# Antibody substitutions at a helix-and-loop site on a HEPN domain protein

The target is the pEK499-p136 HEPN domain-containing protein from Rhizobiaceae: MSAPERIYPTLNDLKFEIGQVLVCWCFFENTMRDHLKGAGLPQQILKGPVISHWRTYIKTTYPDRAHELLEAVEKVARVRNPLAHCIHSLHADPWTERSAVIACAAPDGTVHSFSIDDLRAACTELSKLMVTPIPWAKGD

The starting design is an antibody Fv: VH: EVQLVESGGGLVQPGGSLRLSCAASGFDINYVQIHWVRQAPGKGLEWVASINPYEGSTSYADSVKGRFTISADTSKNTAYLQMNSLRAEDTAVYYCARLTLLGLDYWGQGTLVTVSS VL: DIQMTQSPSSLSASVGDRVTITCRASQSIEDNLAWYQQKPGKAPKLLIYSASILQSGVPSRFSGSRSGTDFTLTISSLQPEDFATYYCQQYDSKRPTFGQGTKVEIK

Backbone model:
Amino acid sequence: MSAPERIYPTLNDLKFEIGQVLVCWCFFENTMRDHLKGAGLPQQILKGPVISHWRTYIKTTYPDRAHELLEAVEKVARVRNPLAHCIHSLHADPWTERSAVIACAAPDGTVHSFSIDDLRAACTELSKLMVTPIPWAKGD
Amino acid sequence: EVQLVESGGGLVQPGGSLRLSCAASGFDINYVQIHWVRQAPGKGLEWVASINPYEGSTSYADSVKGRFTISADTSKNTAYLQMNSLRAEDTAVYYCARLTLLGLDYWGQGTLVTVSS
Amino acid sequence: DIQMTQSPSSLSASVGDRVTITCRASQSIEDNLAWYQQKPGKAPKLLIYSASILQSGVPSRFSGSRSGTDFTLTISSLQPEDFATYYCQQYDSKRPTFGQGTKVEIK
Repeated sequence: MSAPERIYPTLNDLKFEIGQVLVCWCFFENTMRDHLKGAGLPQQILKGPVISHWRTYIKTTYPDRAHELLEAVEKVARVRNPLAHCIHSLHADPWTERSAVIACAAPDGTVHSFSIDDLRAACTELSKLMVTPIPWAKGD
Repeated sequence: EVQLVESGGGLVQPGGSLRLSCAASGFDINYVQIHWVRQAPGKGLEWVASINPYEGSTSYADSVKGRFTISADTSKNTAYLQMNSLRAEDTAVYYCARLTLLGLDYWGQGTLVTVSS
Repeated sequence: DIQMTQSPSSLSASVGDRVTITCRASQSIEDNLAWYQQKPGKAPKLLIYSASILQSGVPSRFSGSRSGTDFTLTISSLQPEDFATYYCQQYDSKRPTFGQGTKVEIK
């Protein structure tokens, strides 16, 4: 009996989307660094933990939108951080719907599972966050 | 190097107007807040107004609200303070400063505004 | 508005003395407090930001600390160039506010 044509994501499709999240995050880190450079901040701030300094910068400069913006970043970080450090297993069956899953196991034993749609959503959110080189500022 | 330079101070009669400028260099004012702080002779520092130039959002001290307008021209990297209906109590040295995660880390030299008959 | 109550309003001290200036916020401002030094005829100069972090180029005899809403600037051994007026300032809100200042004079 011949195998049916695949119509669902493969393991290679899953690996591609993992790579996309990691690459998009790196571009977002450059955006964060560019914001700090635009403010004329010293090298000690630019060389340090860019996320931490950038969070404080956003809270200080754009206080009315800081919560919304920083929560959006944290939501993506909850996907990206396990992928960067904690991948335990990958599964994808191109003949079974919704089978593509990444399991990440943190050192404390916590397990996080992500679908391919979770990865695509993270990249979409990162793209929105990178639309301008200037921080998202208070609406009217 | 980061610099802020105020200009436009001078002597004006009560009810008159002046426009102060704050020219910034070494950074892009779109990435910071710009603040005006004044100091009356022999007195302490009093915050006057602030602008986020990227969004144009502004804040004012109650003592100047309705009389002063802060603005920015980001293409010139410059902030402005339009002061109308000036009163004797507005007599002060006016400083501009930038706000970052480091607080008001750079200040201009100040420009003197004197309101008297 | 967040009120910053600074004390004392003035003090006299000798070179080498330990000097302490306090500032109380009317509500929580976390660590969003700065200390400035101002000499006659000059613009204020940032000494300390985030309650306790020294600005680049500031001598290590200056230190800042926080306990809840109480903030302290300490000069461990006063030098001749430290005779000035000192201000605290909160930058936690959109409407930053200053303490009234502390003039440090030669005894």

The site spans target D34 to I45, H53 to R65, and a loop around P135. Numbering is sequential along each chain, with no antibody scheme applied, and binder residues are marked heavy or light. All structures and outcomes here are model predictions, and none comes from an experiment. Each round modifies the working design, the best so far, and is compared with it.

## Heavy CDR-H3, CDR-H2 and the light framework

Round 1 makes heavy L101F in CDR-H3, where the leucine rests against target L41, H53, T56 and Y57. The modelled interaction gets stronger, and the substitution enters the working design. Phenylalanine keeps those partners and also reaches target I45 and T60. The larger ring probably fills this partly hydrophobic pocket more completely.

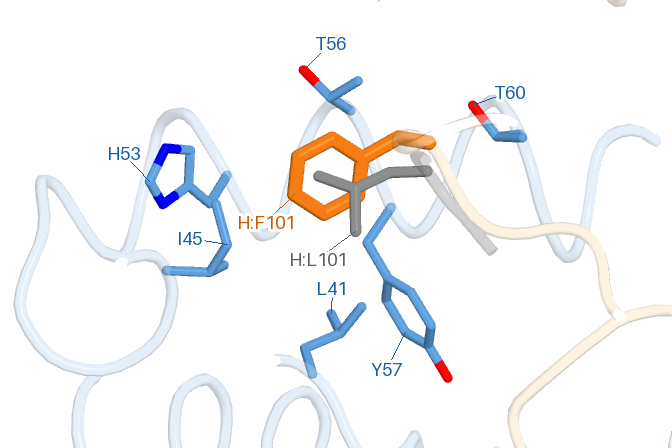
Heavy L101F among target L41, I45, H53, T56, Y57 and T60, with the old side chain gray, the new one orange and target residues blue. Only one of the repeated predictions is pictured each time, with dashes for its possible hydrogen bonds; the discussion ignores those that don't recur across predictions.

Round 2 tries heavy E55D in CDR-H2. The glutamate lies against target Y62, close to the like charge of D64. The change is computed to be unfavorable, so glutamate stays. Aspartate holds no lasting contact, and neighboring heavy Y54 also loses target Y62. Being one carbon shorter seems to cost more in packing than it saves in repulsion.

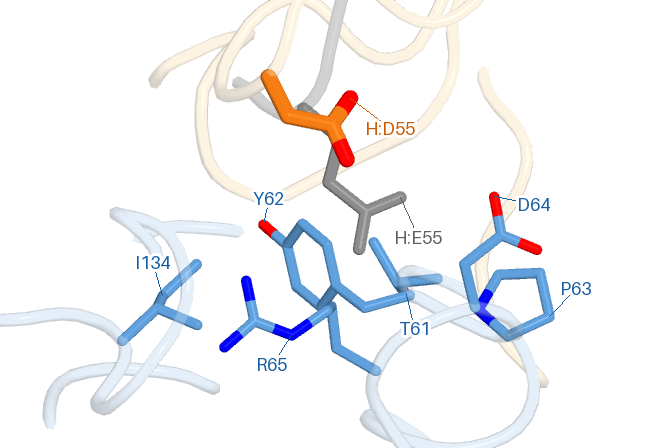
Heavy E55D near target Y62, D64 and R65.

Round 3 tests light Y49V, at a framework tyrosine that only grazes target I45. The modelled interaction gets much weaker, and the substitution is dropped. No reliable binding arrangement emerges. So faint a contact does not explain the loss, though the ring may support the adjacent CDR-H3 loop.

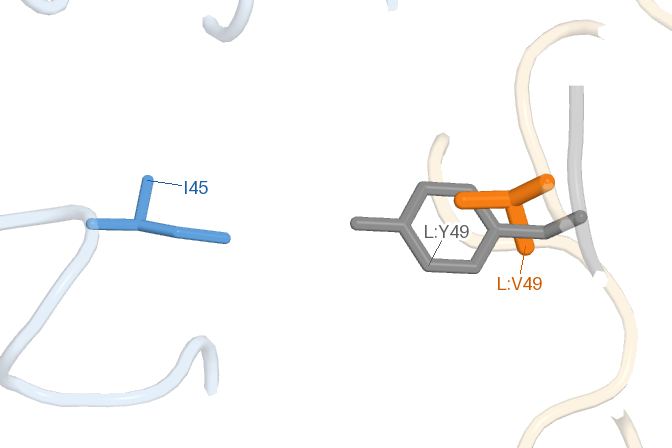
Light Y49V beside target I45.

## CDR-H1 and the surrounding loops

Round 4 makes heavy Y31H in CDR-H1. The tyrosine nestles against target H35, G38, A39 and P135, and has a backbone hydrogen bond with target Y57. The result is computed to be strongly unfavorable, and tyrosine stays. The antibody cannot be placed with confidence. Histidine is aromatic too, but is probably too small and polar to cover the same surface.

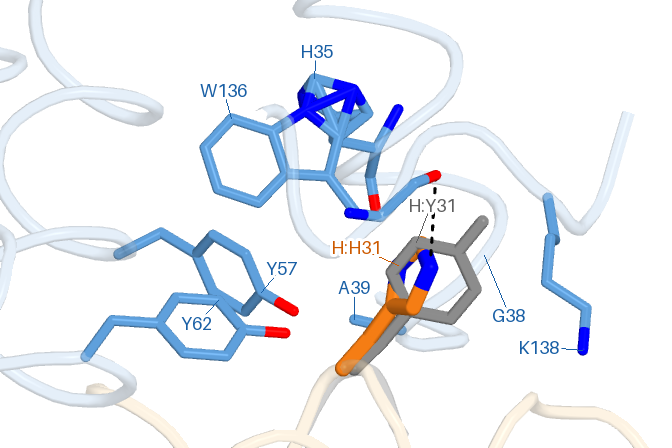
Heavy Y31H near target H35, G38, A39 and Y57.

Round 5 combines heavy Y54S + light S93N + light P96A. Heavy Y54 leans on target Y62 and I134, while neither CDR-L3 residue has a lasting target contact. Together they make the modelled interaction stronger, and all three are carried forward. The serine hydrogen-bonds to target Y62 and sits against P135, and the light positions remain out of contact. A small polar group may suit this spot, but its share of the gain is not isolated.

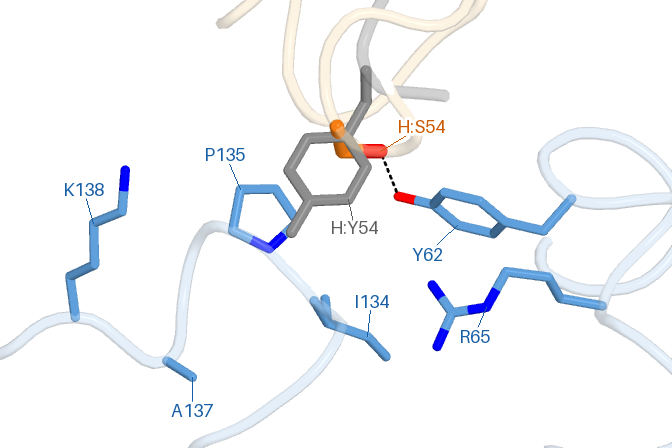
Heavy Y54S near target Y62, I134 and P135.

Round 6 pairs heavy N30G + heavy R98H. The asparagine touches target P135, and the arginine hydrogen-bonds to the backbone of target A39 and G40. The modelled interaction becomes much weaker, and neither is kept. Glycine merely brushes target Y62 and P135, histidine retains only the A39 bond, and heavy F101 loses target T60. Arginine's reach plausibly suits the exposed carbonyls where a helix ends, although the more flexible glycine could also be responsible.

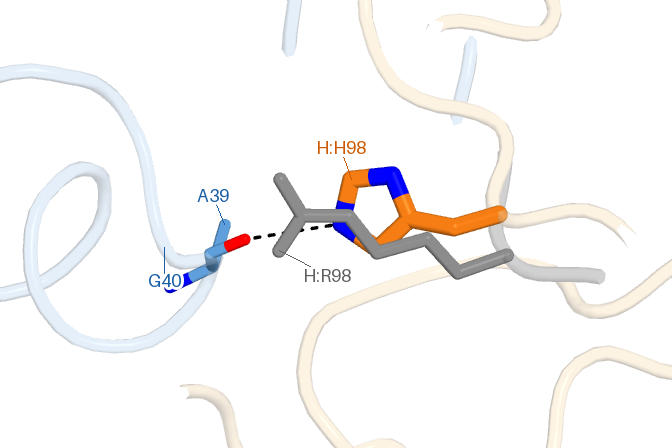
Heavy R98H beside target A39 and G40.

Round 7 introduces heavy Y31Q, replacing the ring that covers target H35, G38 and A39. This is computed to be unfavorable and is set aside. Glutamine moves to target W136 and the antibody shifts, gaining contacts around target P63 and D64. Meanwhile heavy D28 loses its backbone bond with target G38, heavy V32 leaves target A39, and heavy Q33 loses its bond to target T61. The tyrosine appears to seat the whole CDR-H1 loop.

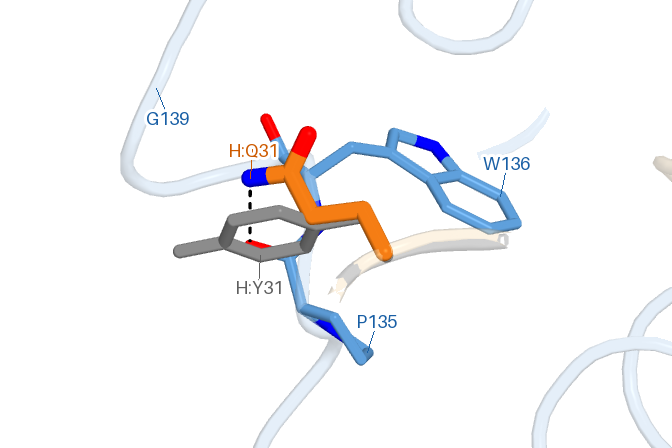
Heavy Y31Q near target P135, W136 and G139, with the earlier binder overlaid on the variant's pose.

Round 8 applies heavy N30W + heavy V32F + heavy R98Y. The original residues meet target P135, A39 and the A39–G40 backbone, respectively. The modelled interaction gets far weaker, so the working design is unchanged. The variant has no dependable placement. Three new rings may crowd a closely fitting region, but their effects cannot be separated.

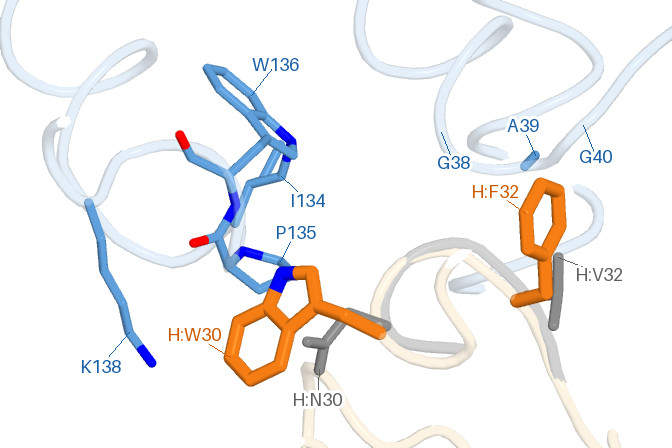
Heavy N30W + heavy V32F overlaid on the earlier pose, near target G38, A39, G40 and P135.

## The target surface from H53 to R65

Round 9 makes heavy S54N + light K94R. The serine bonds to target Y62 and touches P135, while the lysine lies on target P63 and forms a salt bridge with D64. The modelled interaction is essentially unchanged, and the pair is not adopted. Both replacements preserve those contacts, as their similar chemistry would suggest. A new salt bridge from light E30 to target K59 brings no evident net benefit.

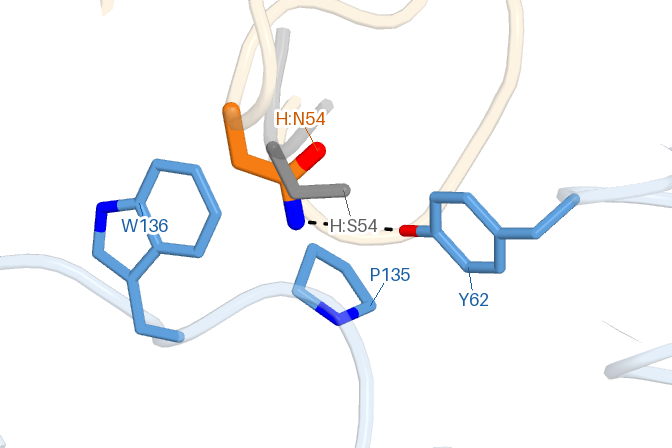
Heavy S54N near target Y62, P135 and W136.

Round 10 tests heavy L99D, at a CDR-H3 leucine resting on target T60. It is computed to be highly unfavorable, and leucine stays. No trustworthy complex is predicted. A likely reason is that a carboxylate in this packed position gives up water without finding a compensating charge.

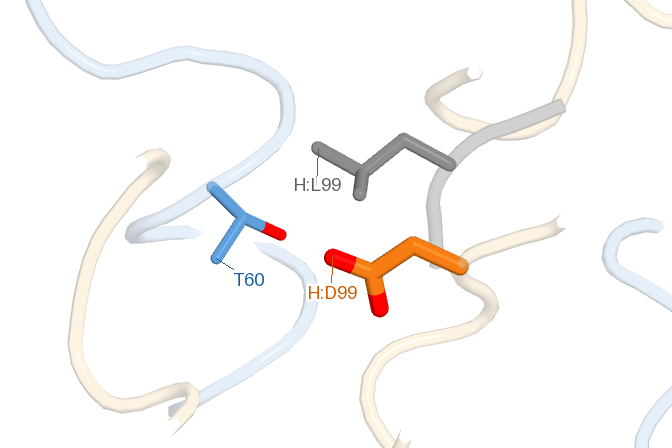
Heavy L99D beside target T60.

Round 11 joins heavy Y31K + heavy F101Y. The tyrosine covers target H35, G38 and A39, and the phenylalanine fills the pocket between target L41 and T60. The modelled interaction gets weaker, and both are discarded. Lysine finds no stable partner. Heavy Y101 hydrogen-bonds to target H53 and, through the backbone, to T60, but loses I45. The antibody shifts and sheds the same CDR-H1 contacts as in round 7, which points toward position 31 and leaves the effect of the added hydroxyl uncertain.

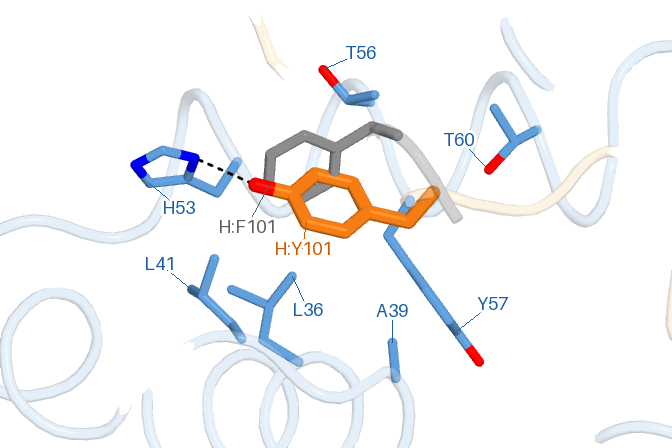
Heavy F101Y among target L41, H53, T56, Y57 and T60.

Round 12 takes heavy Y31K + light K94N, changing the ring on target H35, G38 and A39 and the lysine paired with target D64. The combination is computed to be unfavorable and is not retained. Heavy K31 just skims target D140, while light N94 loses both target P63 and D64. The same CDR-H1 contacts disappear as the antibody shifts, so the cost of the missing salt bridge alone is unclear.

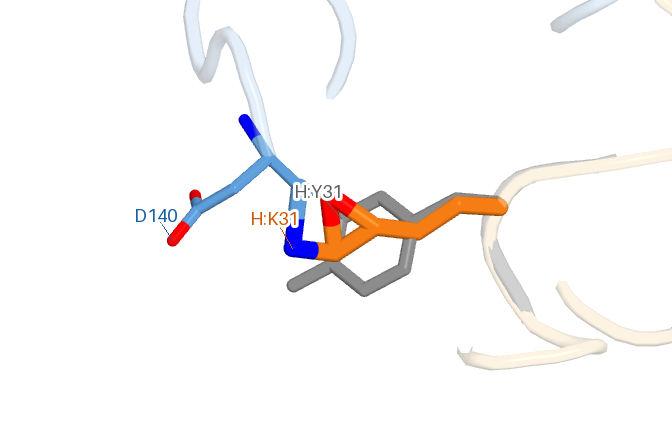
Heavy Y31K near target D140, with the earlier binder overlaid on the variant's pose.

Round 13 tries heavy Q33F + heavy T100S. The glutamine hydrogen-bonds to the backbone of target T60 and T61, and the threonine touches target L41. A much weaker modelled interaction follows, and both original residues stay. The variant's position is unresolved. Phenylalanine cannot make glutamine's hydrogen bonds, and serine lacks threonine's methyl group, so either could contribute.

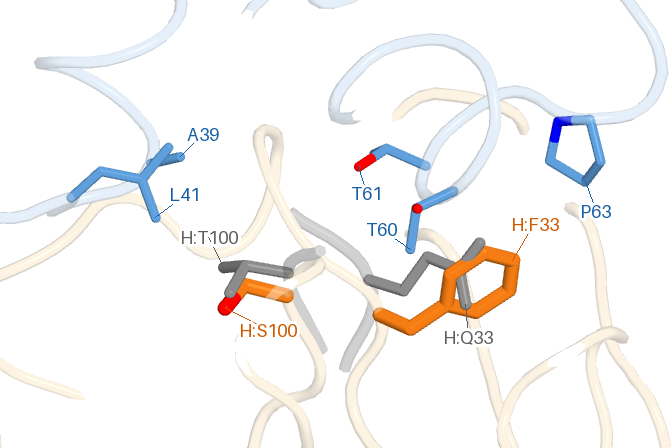
Heavy Q33F + heavy T100S near target L41, T60 and T61.

## Around target G38 to L41

Round 14 combines heavy D28E + heavy Y31R + heavy E55Y. Heavy D28 shares a backbone-to-backbone bond with target G38, heavy Y31 covers target H35, G38 and A39, and heavy E55 lies against target Y62 and R65, near D64. The set is computed to be very unfavorable and is dropped. It yields no credible arrangement of the complex. This fits the other losses of heavy Y31, though the accompanying substitutions may add to the damage.

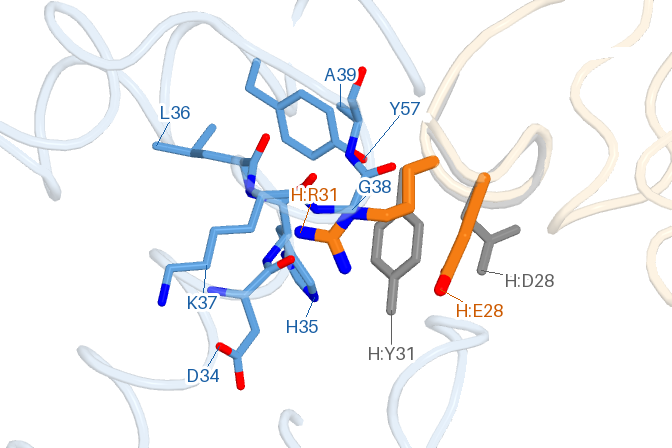
Heavy Y31R + heavy D28E overlaid on the earlier pose, near target H35, G38, A39 and Y57.

Round 15 makes heavy L99I + heavy T100I, at residues touching target T60 and L41, respectively. The modelled interaction gets stronger, and both join the working design. Heavy I99 keeps target T60, while heavy I100 spans target L41 and Y57. Farther off, heavy S54 and E55 bond to the backbone of target W136, and heavy E55 trades its proximity to target D64 for a salt bridge with R65. Heavy R98 loses its bond to target G40, and heavy N52 its packing against target Y62. Extra hydrophobic surface and a slight reseating of CDR-H2 may both help, and neither isoleucine is tested alone.

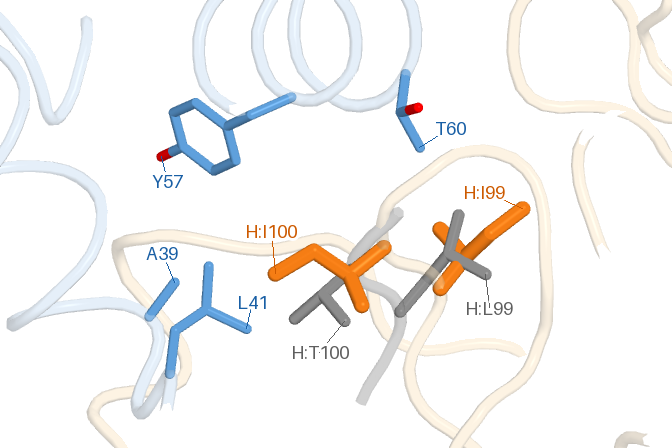
Heavy T100I + heavy L99I near target A39, L41, Y57 and T60.

Round 16 pairs heavy F27L + light N32Y. The phenylalanine only brushes target G38, A39 and G40, and the asparagine grazes target K59. The computed effect is about neutral, so the working design stands. The new residues make the same faint contacts, suggesting that these peripheral positions add little with either side chain.

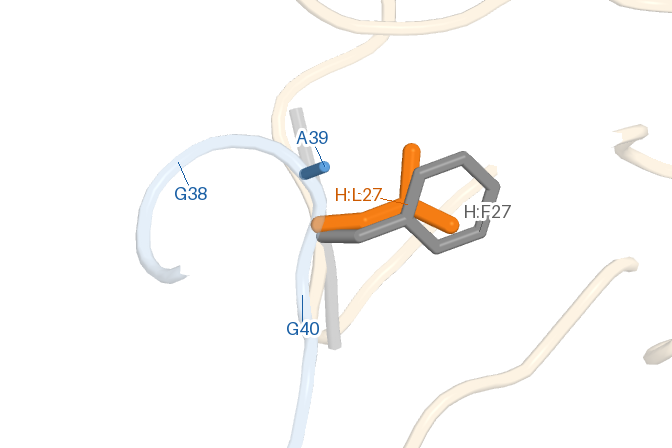
Heavy F27L beside target G38, A39 and G40.

## The assembled interface

The best design is that of round 15: VH: EVQLVESGGGLVQPGGSLRLSCAASGFDINYVQIHWVRQAPGKGLEWVASINPSEGSTSYADSVKGRFTISADTSKNTAYLQMNSLRAEDTAVYYCARIIFLGLDYWGQGTLVTVSS VL: DIQMTQSPSSLSASVGDRVTITCRASQSIEDNLAWYQQKPGKAPKLLIYSASILQSGVPSRFSGSRSGTDFTLTISSLQPEDFATYYCQQYDNKRATFGQGTKVEIK

It carries heavy Y54S + heavy L99I + heavy T100I + heavy L101F + light S93N + light P96A. Its modelled interaction is far stronger than that of the starting design, though confidence in the predicted interface is only moderate.

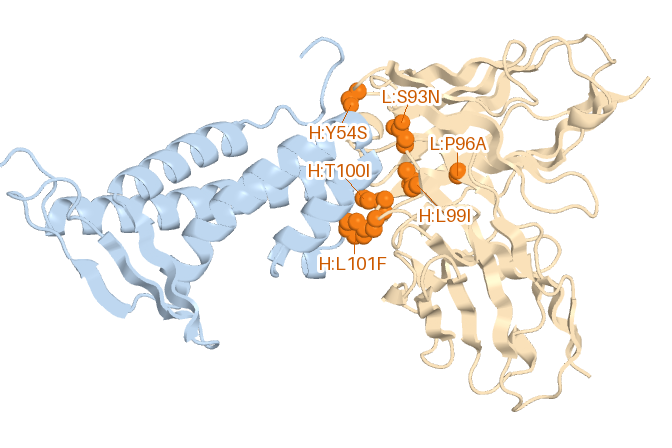
The whole final complex, with the target pale blue, the binder pale orange and side chains that differ from the start as orange spheres.

The predictions favor a hydrophobic CDR-H3 against target L41, H53, T56, Y57 and T60, with phenylalanine at heavy 101 and isoleucines at heavy 99 and 100. They also favor tyrosine at heavy 31, covering target H35, G38 and A39. Every variant lacking it fares worse.

Around this core, the favored side chains are polar. Heavy Q33 and R98 bond to the target backbone at T60–T61 and A39, respectively, although both are only ever changed alongside other residues. Serine or asparagine at heavy 54 meets target Y62, glutamate at heavy 55 reaches target R65, and lysine or arginine at light 94 pairs with target D64.

The predictions argue against an acid at heavy 99, a shortened side chain at heavy 55, and adding rings together at heavy 30, 32 and 98. They also caution against trimming light Y49, which appears to matter despite hardly meeting the target.